# A minibinder interface on a PadR-like transcriptional regulator

The target is a PadR-like transcriptional regulator from Euryarchaeota, or possibly one domain of it.

Target sequence: MKHLEKFRGSLKLLILYLLDKEDLHGYALMQKLSELFINYKPSSGVIYPTLQGLKRSGYIEYVKFEADEKSRNENKNNENENENKKNNHSKKLYRITDKGREYLKENDKKLKRIFEHINNINEFYDLGGKSLKEAMTIVIKEIPNLSEKQKKELKTVMTESSKKIKMILLGD

The starting design is a three-helix minibinder of 67 residues.

Starting sequence: SDDDEVVEMYRRRITAAAGLPDLKEAQDTLDNLISEALFFFGSDAELFGRILQLLAAGYAEVRRRAQ

The predicted pose of the binder on its target:
Amino acid sequence: MKHLEKFRGSLKLLILYLLDKEDLHGYALMQKLSELFINYKPSSGVIYPTLQGLKRSGYIEYVKFEADEKSRNENKNNENENENKKNNHSKKLYRITDKGREYLKENDKKLKRIFEHINNINEFYDLGGKSLKEAMTIVIKEIPNLSEKQKKELKTVMTESSKKIKMILLGD
Amino acid sequence: SDDDEVVEMYRRRITAAAGLPDLKEAQDTLDNLISEALFFFGSDAELFGRILQLLAAGYAEVRRRAQ
């Protein structure tokens, strides 16, 4: 609940932040979200449920402005084909509502903390954290195939690295 | 519990990723899930560790399929 709420709440606020600047298709939104993170690309499996929740709460809406005049006339004349042509699911355009802007404003401090955390993770990566994450990923991938010698050497390296990091940050 | 809900969310996504037909896409998807988990849950060492255990199983499945 607390962790899951923070995860979903952070994504909700970031999405509203981006839509407050311009109306965006889901694809463009995912691209702009990815640009906020250095090593993470939010997937459609994460983003579209979040968009559905925002829409259900009344914070965002679909934009149909381009179709209102032209497609209304054509839609009435050719209902089945117009529904296929009208339903370009890859190009649903989203817009923030006044209710969504109010929610974003009410959570301005939380949004600031989210951007602070983004910057802190970026700085961690610049301190060598990217290389460390890559090494950790390799260890995770190779765990089933580690020899007893490799396990011993990795334990030594990781234990000593942990001690050195704690010494730098926690004292002496 | 809240941690159990997060773990179940990752279990389902990791299982789906490890089952992707394209092995490189499966590995890239799992790599992206590490980045996500680090960003959102990295400060909780116990929860993050539980997510990493699931990821290790996912990578093992991808490796098994590659053999």
């Amino acid at each position: 609940m607390k962790h899951l709420e923070k995860f979903r709440g952070s994504l909700k606020l970031l999405i509203l932040y981006l839509l407050d600047k311009e109306d965006l298709h889901g694809y463009a939104l995912m691209q702009k979200l990815s640009e906020l993170f250095i090593n993470y690309k939010p997937s459609s499996g994460v983003i579209y449920p979040t968009l559905q929740g925002l829409k259900r709460s009344g914070y965002i809406e679909y934009v149909k402005f381009e179709a209102d005049e032209k497609s209304r006339n054509e839609n009435k004349n050719n209902e089945n084909e117009n529904e296929n042509k009208k339903n370009n699911h890859s190009k649903k355009l989203y817009r923030i509502t006044d209710k969504g802007r109010e929610y974003l404003k009410e959570n301005d401090k939380k949004l600031k903390r989210i951007f602070e955390h983004i910057n802190n993770i970026n700085e961690f990566y610049d301190l060598g954290g990217k290389s460390l994450k890559e090494a950790m990923t390799i260890v995770i991938k190779e765990i089933p195939n580690l020899s007893e010698k490799q396990k011993k050497e990795l334990k030594t390296v990781m234990t000593e690295s942990s001690k050195k990091i704690k010494m730098i940050l926690l004292g002496d | 519990s809240d941690d159990d809900e997060v773990v179940e969310m990752y279990r389902r996504r990791i299982t789906a990723a490890a089952g992707l037909p394209d092995l490189k896409e499966a590995q890239d998807t799992l790599d992206n899930l590490i980045s996500e988990a680090l960003f959102f849950f990295g400060s909780d060492a116990e929860l993050f560790g539980r997510i990493l255990q699931l990821l290790a199983a996912g990578y093992a499945e991808v490796r098994r399929r590659a053999q």

The site comprises the target's amino terminus, including His3, Leu4 and Phe7, a loop bearing Phe37, Asn39, Tyr40 and Lys41, and a helical surface from His117 to Asn145. All structures and binding outcomes here are computed, with no affinity measurements behind them. Each variant is built on and compared with the incumbent, the best design so far. Mutations always refer to the binder.

## Helix 3 and the amino-terminal contact

The predicted outcome for Glu61→Thr is a wash. Neither side chain at this helix 3 position keeps steady contact with the target, which probably explains the tolerance. Binder Asp2 stops resting against target Met1, and the starting design remains the incumbent.

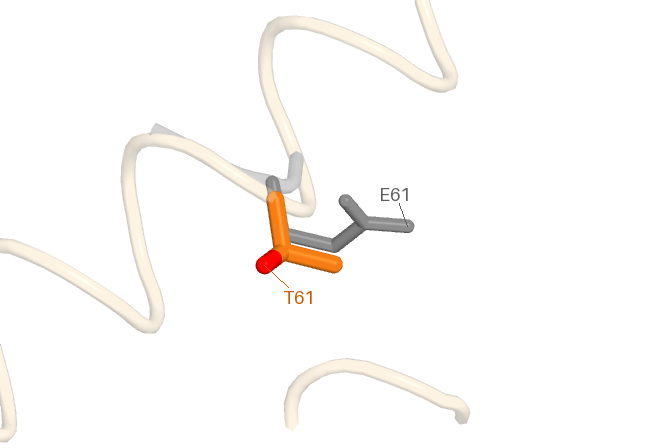
Glu61→Thr, with the old side chain gray and the new one orange; target residues, blue in the close-ups, are too distant to appear here. The close-ups each come from a single predicted structure, whose polar contacts are dashed; some don't hold up in repeat predictions, and the text doesn't count them.

Variant Asp2→Gln + Glu36→Phe + Leu55→Ala is predicted to lower affinity sharply. In the incumbent, Asp2 of helix 1 hydrogen-bonds to the target backbone from Met1 to Leu4, Glu36 of helix 2 hydrogen-bonds to target Tyr40, and Leu55 of helix 3 grazes target Ile140. The variant cannot be placed reliably on the target and is discarded, with no single mutation identifiable as the cause.

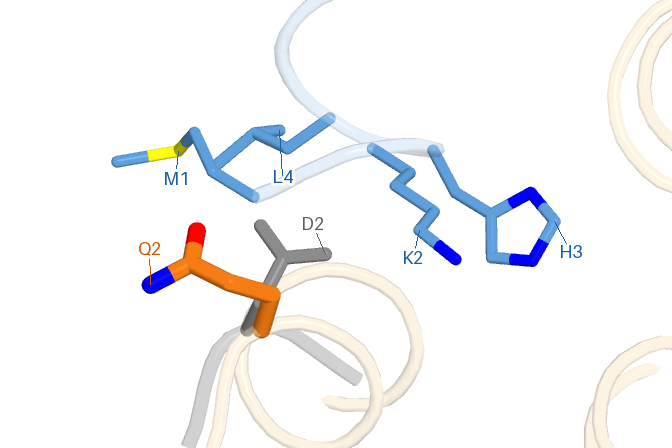
Asp2→Gln beside target Met1, Lys2, His3 and Leu4.

## The end of helix 2

Judged against the incumbent, Phe39→Ile confers improved predicted binding. The phenylalanine lies against target Phe37, His117, Ile118 and Ile121. Isoleucine keeps Phe37 and the backbone hydrogen bond to His117, trading the other packing for target Tyr40. Binder Phe40 also exchanges target Leu11 for Phe37, while Asp2 loses its bonds to target Met1 and Lys2. The smaller side chain may let helix 2 settle against the aromatic loop. Ile39 is carried forward.

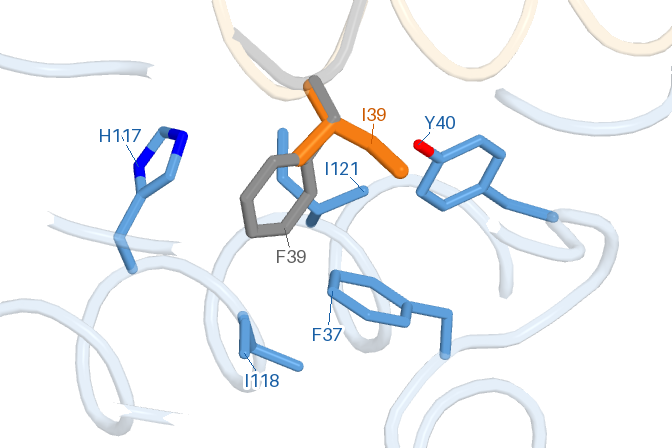
Phe39→Ile among target Phe37, Tyr40, His117, Ile118 and Ile121.

With Phe41→Tyr, predicted binding suffers. Both rings lie against target His3 and Phe7, and tyrosine adds a hydrogen bond to the His3 backbone. Other contacts appear nearby, though binder Asp2 loses its bond to target Leu4. The contacts do not readily explain the loss, but the hydroxyl may cost more to remove from water than its bond repays. Phe41 stays.

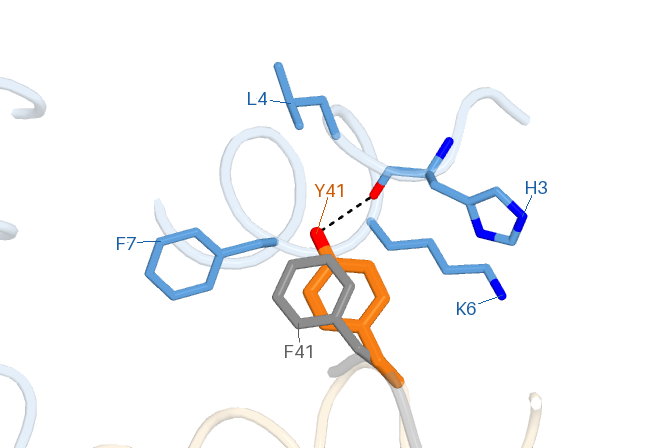
Phe41→Tyr beside target His3, Leu4, Lys6 and Phe7.

The computed outcome for Leu38→Phe is no appreciable change. Leucine reaches only target Tyr125, whereas the ring also meets Ile121, Phe124 and Lys133. Binder Ile34 loses its contact with Lys133, possibly offsetting the broader packing. The incumbent is unchanged.

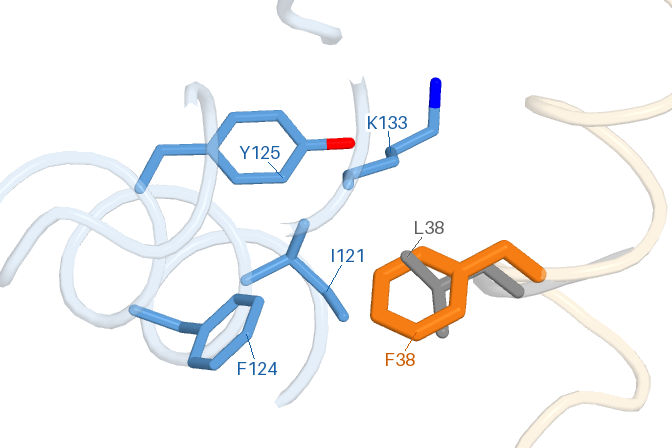
Leu38→Phe among target Ile121, Phe124, Tyr125 and Lys133.

## The binding face of helices 2 and 3

Ala56→Glu is modelled as affinity-lowering. The alanine, on helix 3, only brushes target Ile140, while glutamate presses against it. A carboxylate beside a hydrocarbon side chain, with no new polar partner, is plausibly unfavorable. Ala56 is retained.

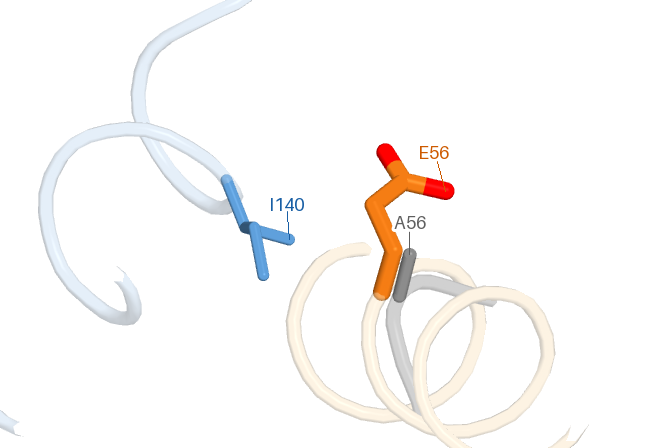
Ala56→Glu next to target Ile140.

Relative to the incumbent, Asn32→His greatly diminishes predicted binding. Asparagine, on helix 2, rests against target Tyr40 and hydrogen-bonds to the backbone of target Lys41. Histidine preserves the bond but leans on Lys41 instead of Tyr40. This suggests that a compact fit against the loop matters beyond the bond itself, and Asn32 stays.

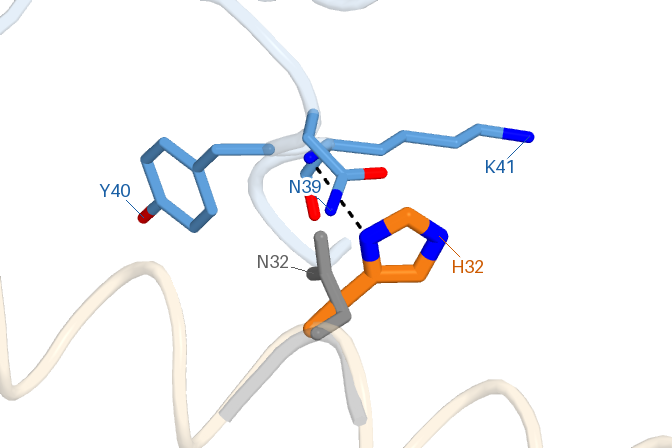
Asn32→His beside target Asn39, Tyr40 and Lys41.

With Phe40→Leu + Ala56→Ile + Ala60→Pro, predicted binding suffers severely. Binder Phe40 ordinarily sits among target Phe7, Phe37 and Tyr40, while the two alanines lie at the margins of target Ile140 and Pro144, respectively. No dependable bound arrangement emerges, and the variant is dropped. Lost aromatic packing, crowding and a proline disrupting helix 3 are all possible causes.

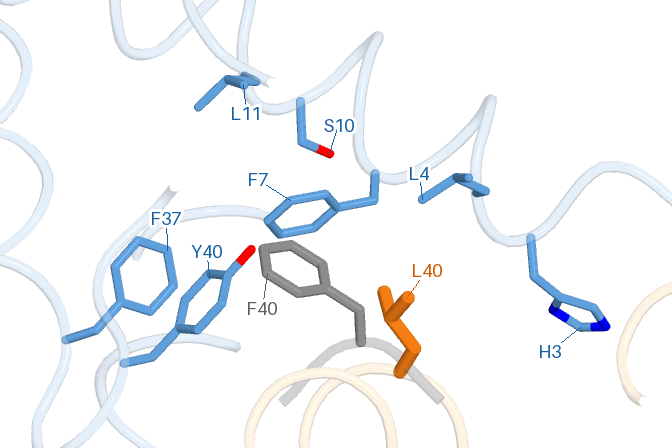
Phe40→Leu amid target residues including Phe7, Leu11, Phe37 and Tyr40.

The predicted outcome for Phe41→Ile is a large loss. Isoleucine still touches target His3 but no longer reaches Phe7. Hydrophobicity alone seems insufficient where a flat ring spans both residues, and Phe41 is kept.

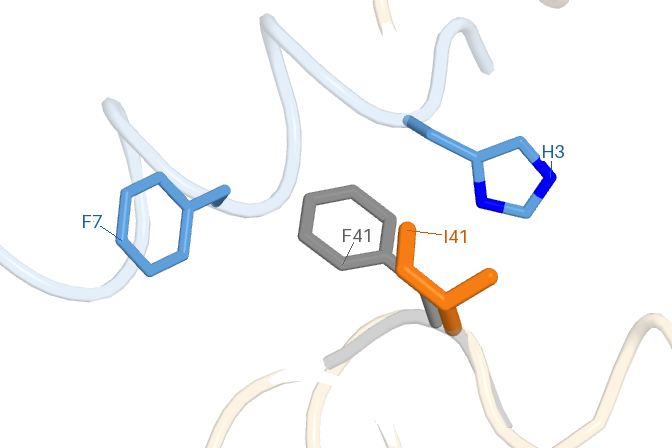
Phe41→Ile beside target His3 and Phe7.

Variant Gln27→Asp + Ile34→Asn + Leu38→Phe is predicted to enhance affinity. All three positions lie on helix 2. Asp27 turns a glancing contact with target Lys141 into a salt bridge, Asn34 replaces packing against target Lys133 and Thr137 with hydrogen bonds, and Phe38 again spreads across Ile121, Phe124, Tyr125 and Lys133. Binder Ser35 trades its bond to Lys133 for one to the target Asn39 side chain, and binder Tyr59 gains contact with Thr137.

Because Leu38→Phe alone is neutral, the gain presumably requires at least one of the polar mutations, perhaps in concert with the ring. All three enter the incumbent.

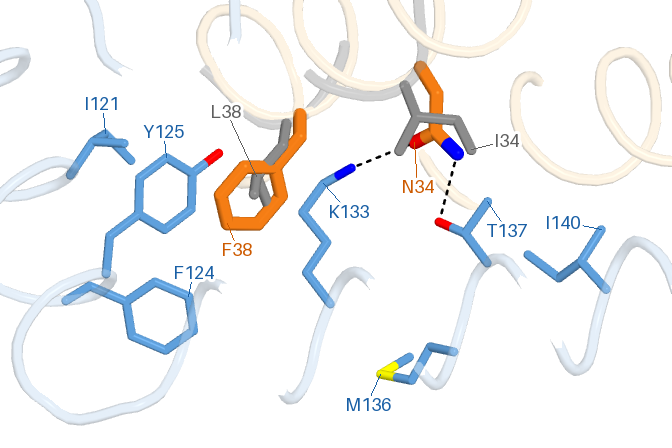
Leu38→Phe and Ile34→Asn, with target residues including Phe124, Tyr125, Lys133 and Thr137.

Against this new incumbent, Phe41→His confers weaker predicted binding and is not adopted. Like isoleucine, histidine keeps target His3 and loses Phe7. Since tyrosine keeps both and still falls short, the position appears to prefer a ring that is both large enough and nonpolar.

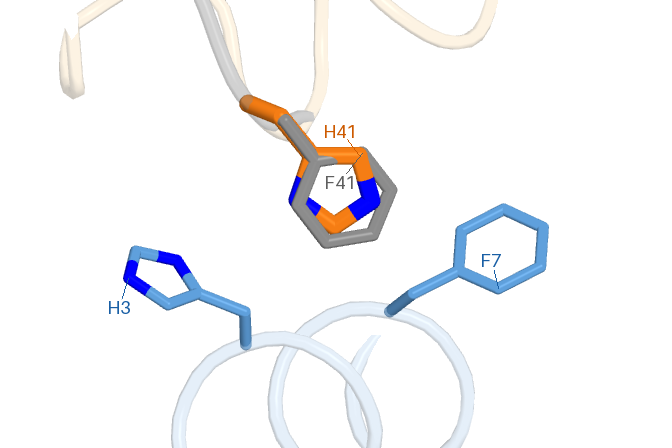
Phe41→His beside target His3 and Phe7.

## The end of helix 3

With Arg63→Lys, predicted binding is essentially unaffected. In the incumbent, arginine only skims target Lys141, Pro144 and Asn145, whereas lysine forms a salt bridge with Glu142. Such a pairing at the rim may be worth little in competition with water. Arg63 remains.

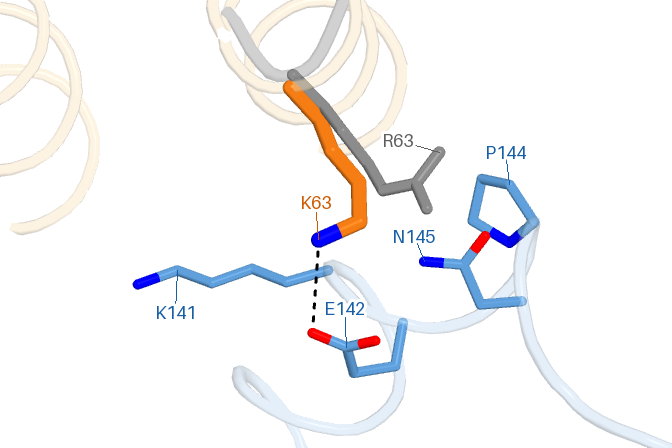
Arg63→Lys near target Lys141, Glu142, Pro144 and Asn145.

The modelled outcome for Arg63→Thr is a wash, leaving the incumbent in place. Threonine retains only faint contact with target Lys141. Neither length nor positive charge therefore seems necessary here.

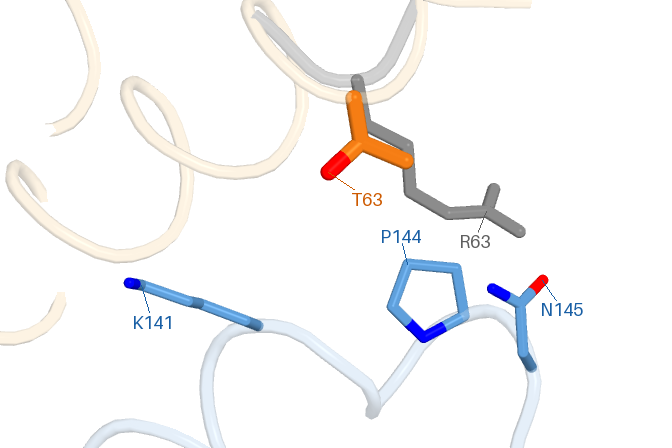
Arg63→Thr near target Lys141, Pro144 and Asn145.

## Around the target's first helix

Met9→Phe is predicted to be affinity-enhancing. Both side chains extend from helix 1 to target Leu4 and Phe7, so the gain may reflect a rigid ring fitting this nonpolar patch better than flexible methionine. Binder Asp3 also replaces Asp44 as the hydrogen-bond partner of target His3. Phe9 joins the incumbent.

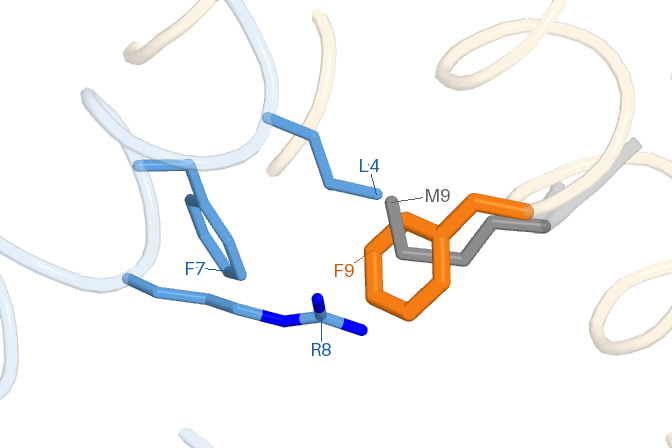
Met9→Phe beside target Leu4, Phe7 and Arg8.

Compared with the incumbent, Phe40→Met diminishes predicted binding. Of the ring's target partners, methionine keeps Phe7 but loses Phe37 and Tyr40, and binder Phe41 also parts from Phe7. The ring appears to organize this aromatic cluster, and it is retained.

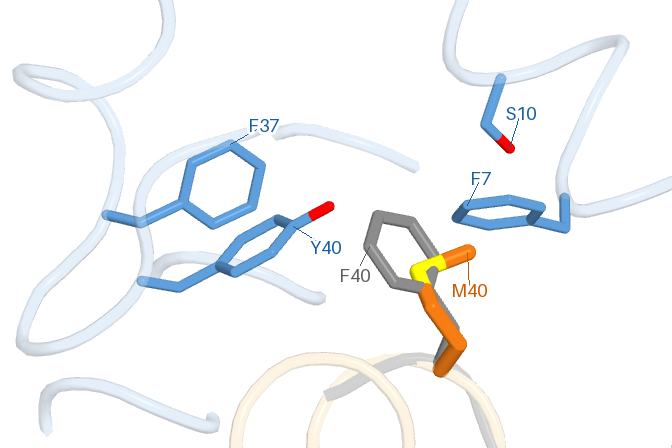
Phe40→Met among target Phe7, Ser10, Phe37 and Tyr40.

With Asp2→Ser, computed binding is about the same. Both residues rest against target Lys2, and the backbone hydrogen bond moves from Lys2 to His3. A small polar residue apparently suffices, though the incumbent keeps Asp2.

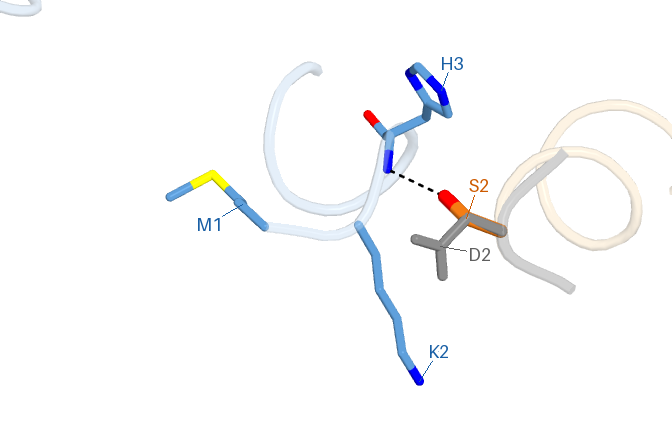
Asp2→Ser beside target Met1, Lys2 and His3.

## The assembled interface

The best design overall carries Met9→Phe + Gln27→Asp + Ile34→Asn + Leu38→Phe + Phe39→Ile. Its interface is modelled with confidence, and its predicted binding is far better than that of the starting design.

Final sequence: SDDDEVVEFYRRRITAAAGLPDLKEADDTLDNLNSEAFIFFGSDAELFGRILQLLAAGYAEVRRRAQ

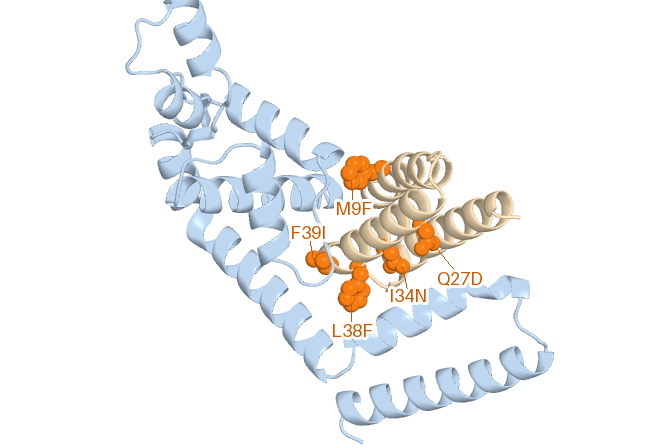
The final complex, with the target pale blue, the binder pale orange and side chains that differ from the start as orange spheres.

The predictions favor a nonpolar core around target Leu4, Phe7, Phe37 and Tyr40, supplied by phenylalanines at binder positions 9, 40 and 41 and the smaller isoleucine at 39. Beside it, they favor compact Asn32 against the target loop. Asp27, Asn34 and Phe38 are favored as a set, offering a negative charge to target Lys141, hydrogen bonds to Lys133 and Thr137, and a ring to Phe124 and Tyr125.

Binder positions 61 and 63 tolerate the replacements tried, and position 2 accepts serine. The predictions argue against methionine at 40, polar rings or a branched aliphatic residue at 41, histidine at 32, and a carboxylate at 56 facing target Ile140.